Biochemist: The target is an RNA polymerase sigma-70 factor of the ECF subfamily, from unclassified Oscillospiraceae, possibly just one domain of it: MEYVNQYADDVLRLCVYYLGGIEDAKEAFLQVFSEAARKGNPKRTTLFSIVRNVCVADVFPDDNEEELFKYYFGLNDREISEILGKRVLVGA

The starting nanobody, numbered sequentially along the chain, is: QVQLQESGGGLVMTGGSLRLSCAVSGRTFGIFTLAWFRQAPGKEREFVSGMNVIFRLSYSADSVKDRFTISRDKTKNTVYLQMNSLKPEDTAVYYCAASKPFGFDGRVRPEDVDYWGQGTQVTVSS

Structural biologist: Every structure and outcome here comes from computation, not from measurement.

Biochemist: Would I54M/F104V be predicted to help or hurt the interaction?

Structural biologist: Hurt. In the starting design, our template, Ile54 in CDR2 rests on the target's Tyr17 and Asn64, and Phe104 in CDR3 on its Arg13 and Val16. The mutant has no reliable placement. Valine may be too short to replace the ring, but methionine could also be responsible.

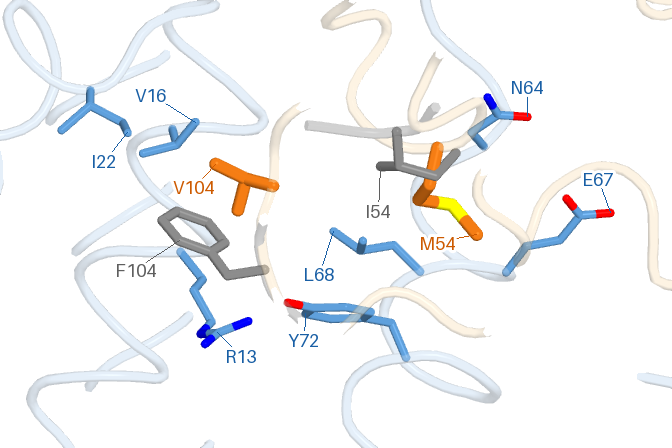
I54M/F104V near target Arg13, Val16, Asn64 and Leu68, with old side chains gray, new ones orange and target residues blue. Each close-up shows one of several predicted models, with close polar atoms joined by dashes; some don't hold up in repeat predictions, and the text doesn't count them.

Biochemist: What's the predicted binding verdict on F29K/F32Y/P101L/F104L?

Structural biologist: Unfavorable: much weaker binding. The template's Phe29 and Phe32 in CDR1, with Pro101 in CDR3, cover the target's Tyr71 and Tyr72. Adding a charge and a hydroxyl there, while removing the ring at binder position 104, plausibly disrupts nonpolar packing, though the resulting complex is too uncertain to inspect.

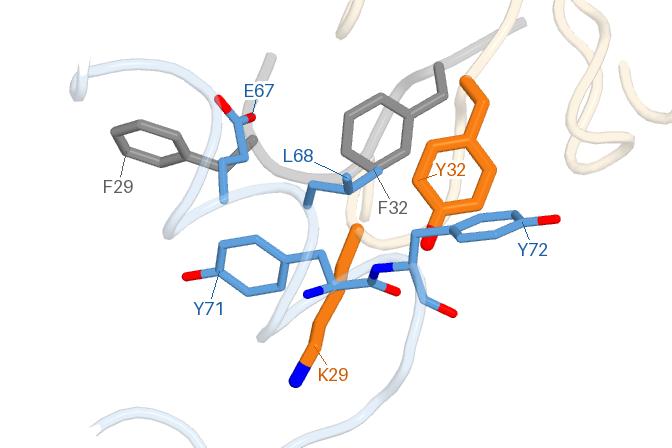
F32Y and F29K beside target Glu67, Tyr71 and Tyr72.

Biochemist: Is I54Y/F55W/P101I/F104M expected to be a help, a hindrance, or neither?

Structural biologist: A large hindrance. The template's Phe55 in CDR2 sits among target Arg13, Val16, Tyr17, Leu68 and Tyr72, a largely hydrophobic site. Tryptophan might crowd it, especially with a bigger neighbor, but no dependable structure emerges to separate the substitutions.

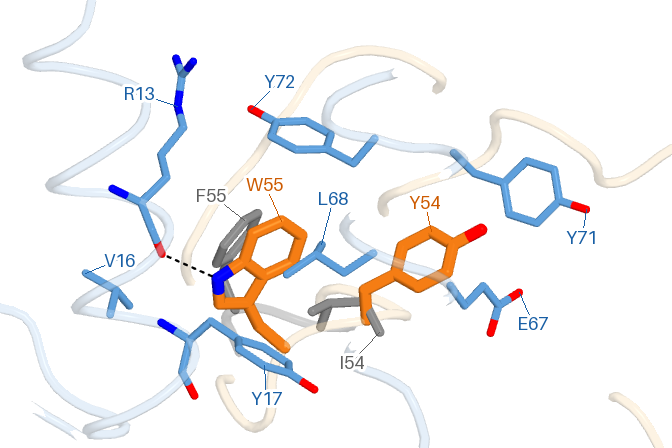
F55W and I54Y among target Arg13, Val16, Tyr17, Leu68 and Tyr72.

Biochemist: Would F29L/N52L help or hurt in the model?

Structural biologist: Hurt. Binder Phe29 gives up the ring that lies against target Tyr71, while Asn52 in CDR2 has no lasting target contact to lose. Either lost packing or an altered loop could matter; the mutant's position on the target is unresolved.

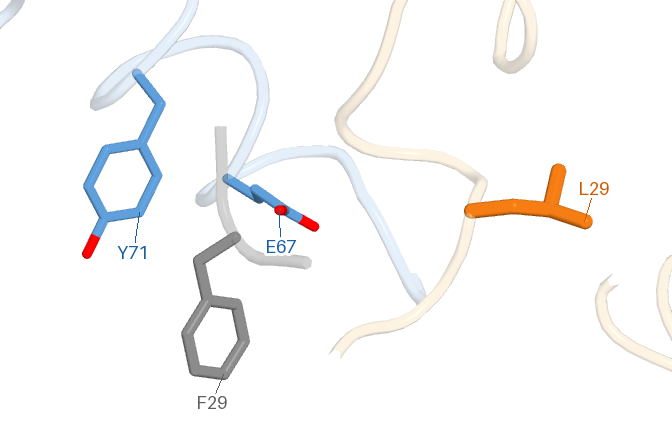
F29L near target Glu67 and Tyr71, with the mutant laid onto the template's pose.

Biochemist: What's the computed verdict on I54F/F102P?

Structural biologist: Favorable: stronger predicted binding, so this becomes the template. Binder Phe54 keeps isoleucine's contacts with target Tyr17 and Asn64 and also reaches Glu67 and Leu68, as might be expected of a broader nonpolar face. In CDR3, Pro102 settles against target Tyr72, which Phe102 does not steadily touch.

Nearby, binder Leu57 gains target Val16, and the backbone of binder Gly103 hydrogen-bonds to Tyr72. The binder's Pro101 loses Tyr72 and its Phe32 loses Glu67. Both substitutions add contacts, so neither takes sole credit.

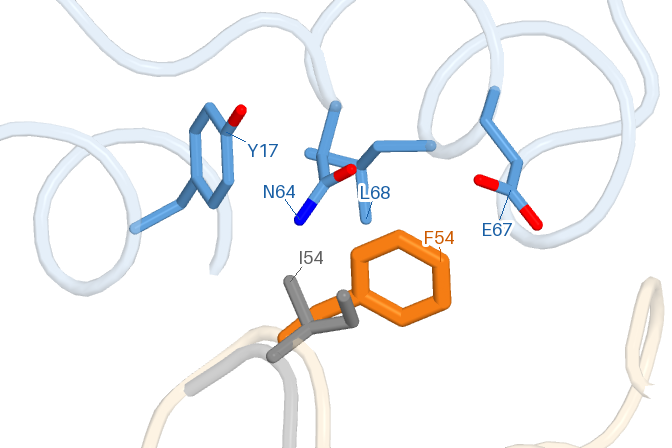
I54F among target Tyr17, Asn64, Glu67 and Leu68.

Biochemist: Your prediction for F32V/F55V/P102I/G103I: help, hindrance, or neither?

Structural biologist: A major hindrance. All of these binder positions meet target Tyr72 in the template, Phe32 also meets Tyr71, and Phe55 occupies the hydrophobic site. Valines probably leave gaps, and isoleucines may reshape CDR3, but the prediction cannot settle on a binding mode.

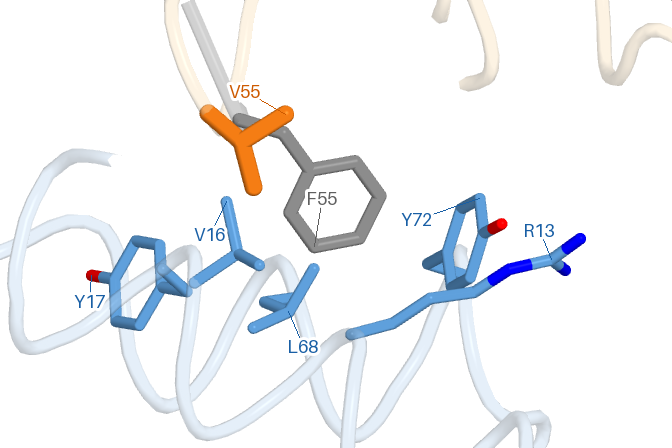
F55V near target Val16, Tyr17, Leu68 and Tyr72, with the mutant laid onto the template's pose.

Biochemist: Should we expect F29P/G30P to help or hurt?

Structural biologist: Help, and it is the new template. Binder position 29 lets go of target Tyr71, but Pro30 takes over that contact, whereas Gly30 only grazes Glu67. Proline rings pack well against aromatics, and consecutive prolines may stiffen CDR1. The ring of Phe29 seems dispensable when a neighbor covers that tyrosine.

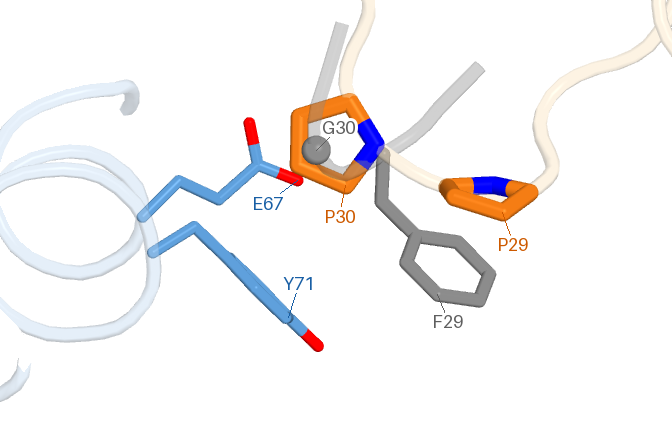
G30P and F29P beside target Glu67 and Tyr71.

Biochemist: What's the modelled verdict on S58T/G103Q?

Structural biologist: Unfavorable: weaker binding. Binder position 58 in CDR2 makes no steady target contact as serine or threonine. Gly103 only brushes target Tyr72 in this template, and Gln103 has no persistent contact. Such small differences do not really explain the decline.

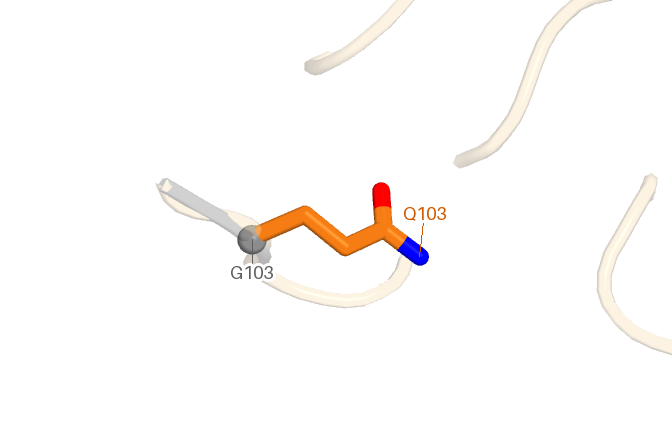
G103Q, with no target residue close enough to be drawn.

Biochemist: Is F54W/L57V predicted to be a help or a hindrance, if either?

Structural biologist: A large hindrance. Binder Trp54 touches the same target residues as Phe54, so the extra bulk gains no new partner. Leu57 in CDR2 lies against target Val16 and Ile22, whereas the shorter Val57 loses Ile22 and hardly reaches Val16. That lost hydrophobic packing is a plausible cause, although tryptophan may also fit less well.

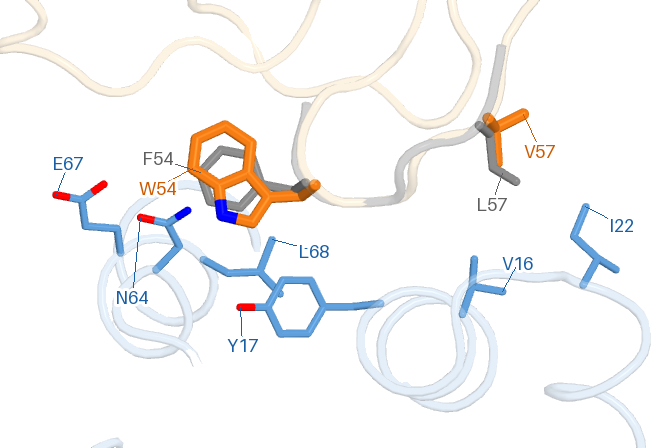
F54W/L57V near target Val16, Tyr17, Ile22 and Leu68.

Biochemist: Would F32Y/F55Y/G103D/F104R help or hurt predicted binding?

Structural biologist: Hurt, badly, with no trustworthy arrangement of the complex. Binder Phe32 and Phe55 gain hydroxyls that may be costly to bury around target Tyr72. Replacing binder Phe104 with arginine also puts a positive charge where the template meets target Arg13 and Val16, which could be repulsive.

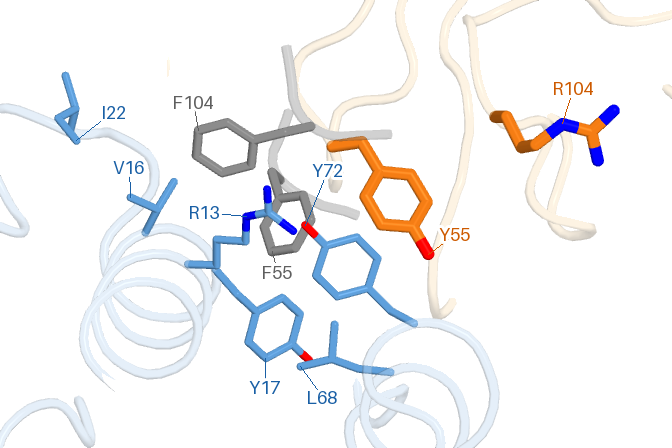
F55Y and F104R near target Arg13, Val16, Tyr17 and Tyr72.

Biochemist: What binding verdict is predicted for F32S/F54L/L57E/F104Y?

Structural biologist: Unfavorable: far weaker binding. Binder Ser32 lacks the ring that meets target Tyr71 and Tyr72, Leu54 is smaller than phenylalanine, and Glu57 brings charge to the position facing target Val16 and Ile22. Any could contribute, as could the hydroxyl of binder Tyr104, since the mutant cannot be placed with confidence.

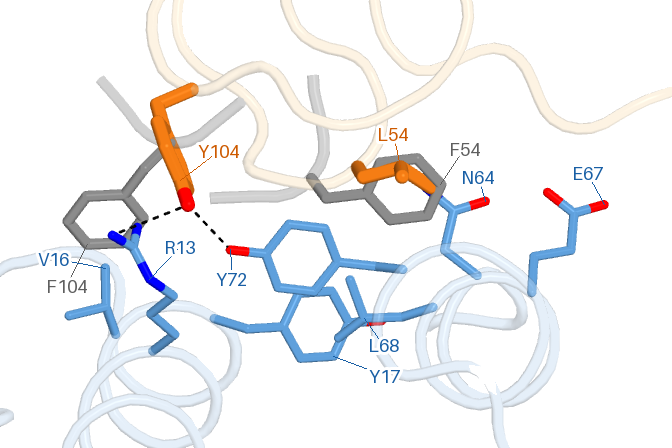
F54L and F104Y near target Arg13, Val16, Tyr17 and Leu68.

Biochemist: And F55L/L57F/G103I/F104S: a predicted help, hindrance, or neither?

Structural biologist: A severe hindrance. The template's Phe55, Leu57 and Phe104 all converge on target Val16. Swapping ring and branched chain in CDR2 preserves hydrophobicity but changes shape, and serine removes most of the nonpolar surface at 104. I suspect that cluster fits poorly, though the new contacts are unknown.

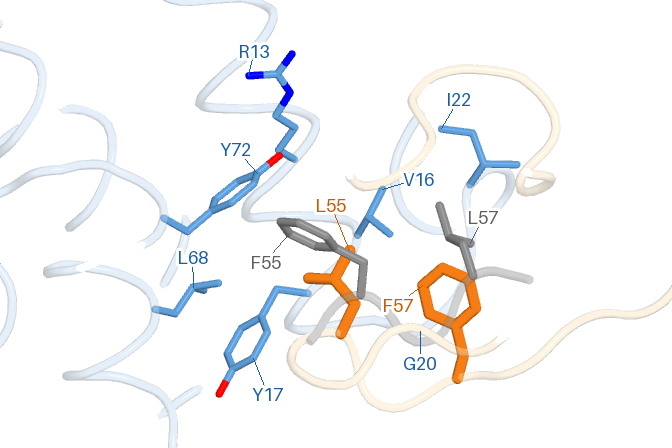
F55L and L57F near target Val16, Tyr17, Ile22 and Leu68.

Biochemist: Would P30Y/F32M/F54H/F104W be expected to help or hurt?

Structural biologist: Hurt. Binder Tyr30 still meets target Tyr71, Met32 keeps Tyr71 and Tyr72, and Trp104 adds Ile22 and Tyr72 to Arg13 and Val16. Binder Pro101 regains Tyr72, while Pro102 trades packing against it for a backbone hydrogen bond. However, the smaller, more polar His54 loses target Tyr17 and Glu67, retaining Asn64 and Leu68. That loss may matter; new contacts elsewhere do not guarantee a better prediction.

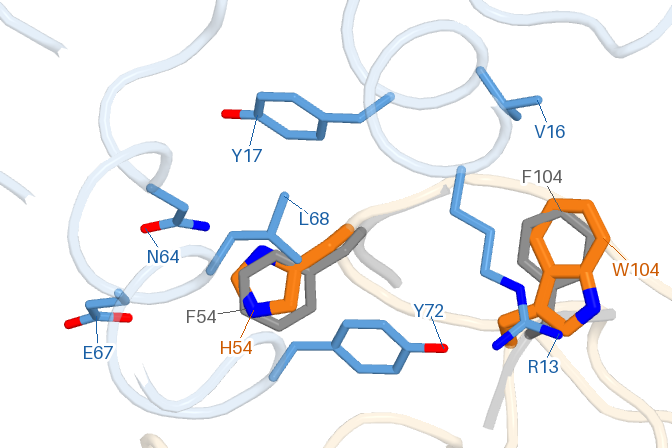
F54H and F104W near target Arg13, Val16, Tyr17, Asn64 and Leu68.

Biochemist: What's the computed verdict on F54L/R56F?

Structural biologist: Unfavorable: much weaker binding, with no clear docking position. The template's Arg56 in CDR2 hydrogen-bonds to the backbone of target Tyr17, which a phenylalanine side chain cannot do. Binder Leu54 also sacrifices the ring lying between target Tyr17 and Leu68. Either loss could account for it.

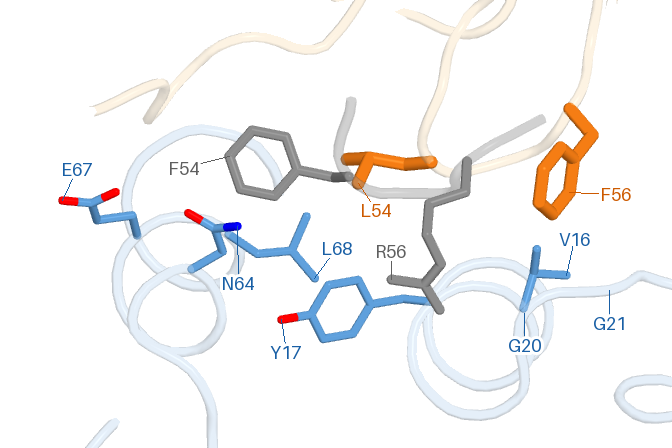
F54L/R56F near target Tyr17, Gly20, Asn64 and Leu68.

Biochemist: Does F55Y/F104T come out as a help, a hindrance, or neither in the prediction?

Structural biologist: A large hindrance. Both binder phenylalanines press against target Arg13 and Val16, presumably using the nonpolar stem of the arginine. One gains a hydroxyl and the other becomes small and polar, which probably suits that surface poorly. The modelled complex is too doubtful to say more.

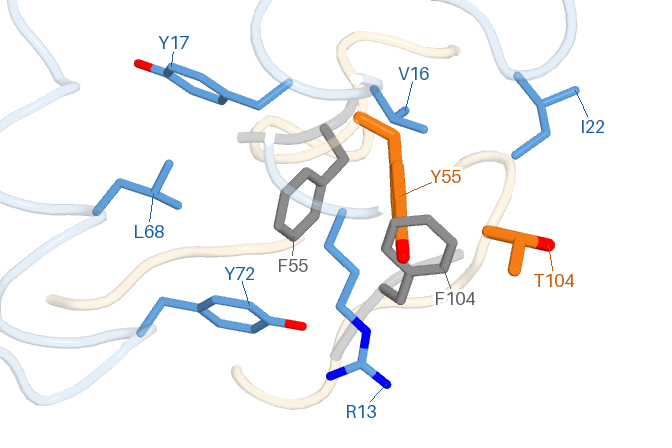
F55Y/F104T near target Arg13, Val16, Tyr17 and Tyr72.

Biochemist: Would F55L/G103I help or hurt in the model?

Structural biologist: Hurt, greatly, even with binder Phe104 intact. Leucine may underfill the site of binder Phe55 between target Val16, Tyr17, Leu68 and Tyr72. But isoleucine could also distort CDR3 where Gly103 skims that last tyrosine, and there is no credible structure to distinguish them.

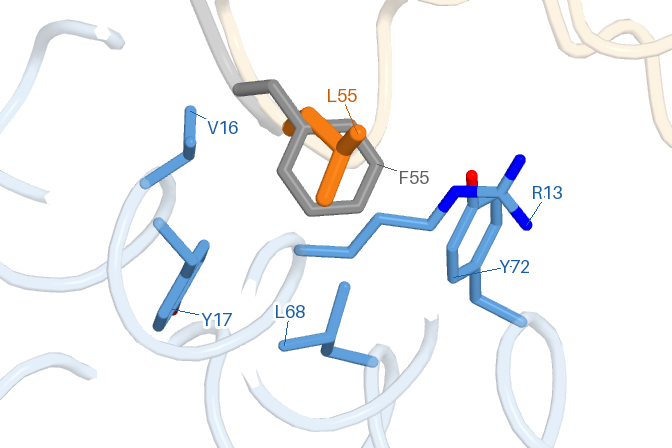
F55L among target Arg13, Val16, Tyr17, Leu68 and Tyr72.

Biochemist: What's the predicted verdict on T33I/V53T/P101K/G103Q?

Structural biologist: Favorable: stronger predicted binding, and the template changes again. Binder positions 33 in CDR1, 53 in CDR2 and 101 in CDR3 have no steady target contact before or after, and Gln103, like glycine, only grazes target Tyr72. The visible gain is binder Pro30 reaching target Glu67, so the effect may be indirect, through loop shape. G103Q also appears in the weaker S58T/G103Q mutant, so it cannot be called beneficial by itself.

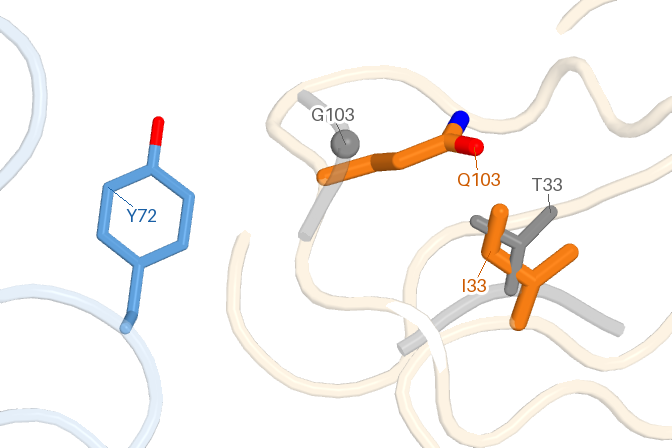
G103Q and T33I, with target Tyr72.

Biochemist: Which design is best overall?

Structural biologist: That last mutant, which combines I54F/F102P, F29P/G30P and T33I/V53T/P101K/G103Q. It is predicted to bind far better than the start, with a confidently modelled interface: QVQLQESGGGLVMTGGSLRLSCAVSGRTPPIFILAWFRQAPGKEREFVSGMNTFFRLSYSADSVKDRFTISRDKTKNTVYLQMNSLKPEDTAVYYCAASKKPQFDGRVRPEDVDYWGQGTQVTVSS

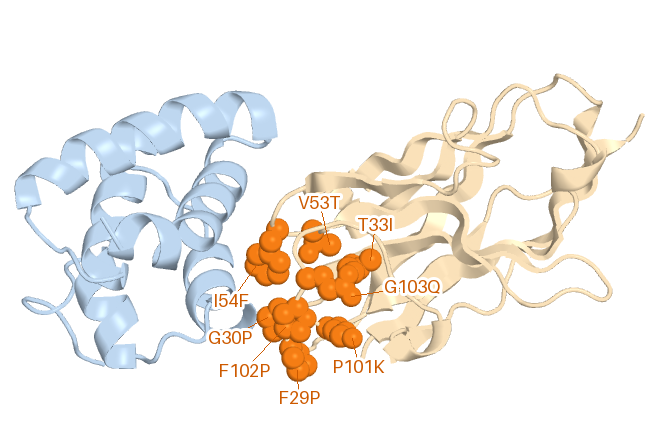
The final complex, with the target pale blue, the binder pale orange and side chains that differ from the start as orange spheres.

Biochemist: So what does this target want from a binder?

Structural biologist: The predictions favor closely fitted nonpolar side chains against its helices. In CDR2, that means Phe55 among target Arg13, Val16, Tyr17, Leu68 and Tyr72, and Phe54 across Tyr17, Asn64, Glu67 and Leu68. Binder Leu57 supplies the reach to target Val16 and Ile22, and Arg56 a hydrogen bond to the Tyr17 backbone. In CDR3, Phe104 covers target Arg13 and Val16. The target's Tyr71 and Tyr72 are best met by rings: binder Pro30 on the first, Pro102 on the second and Phe32 on both.

The predictions discourage shrinking those side chains, adding charge or polarity to the nonpolar ones, or assuming a bigger aromatic is better. Every mutant that replaces binder Phe32, Phe55, Leu57 or Phe104 fares worse, though always with other substitutions present. The favored designs keep those residues and adjust the loops around them.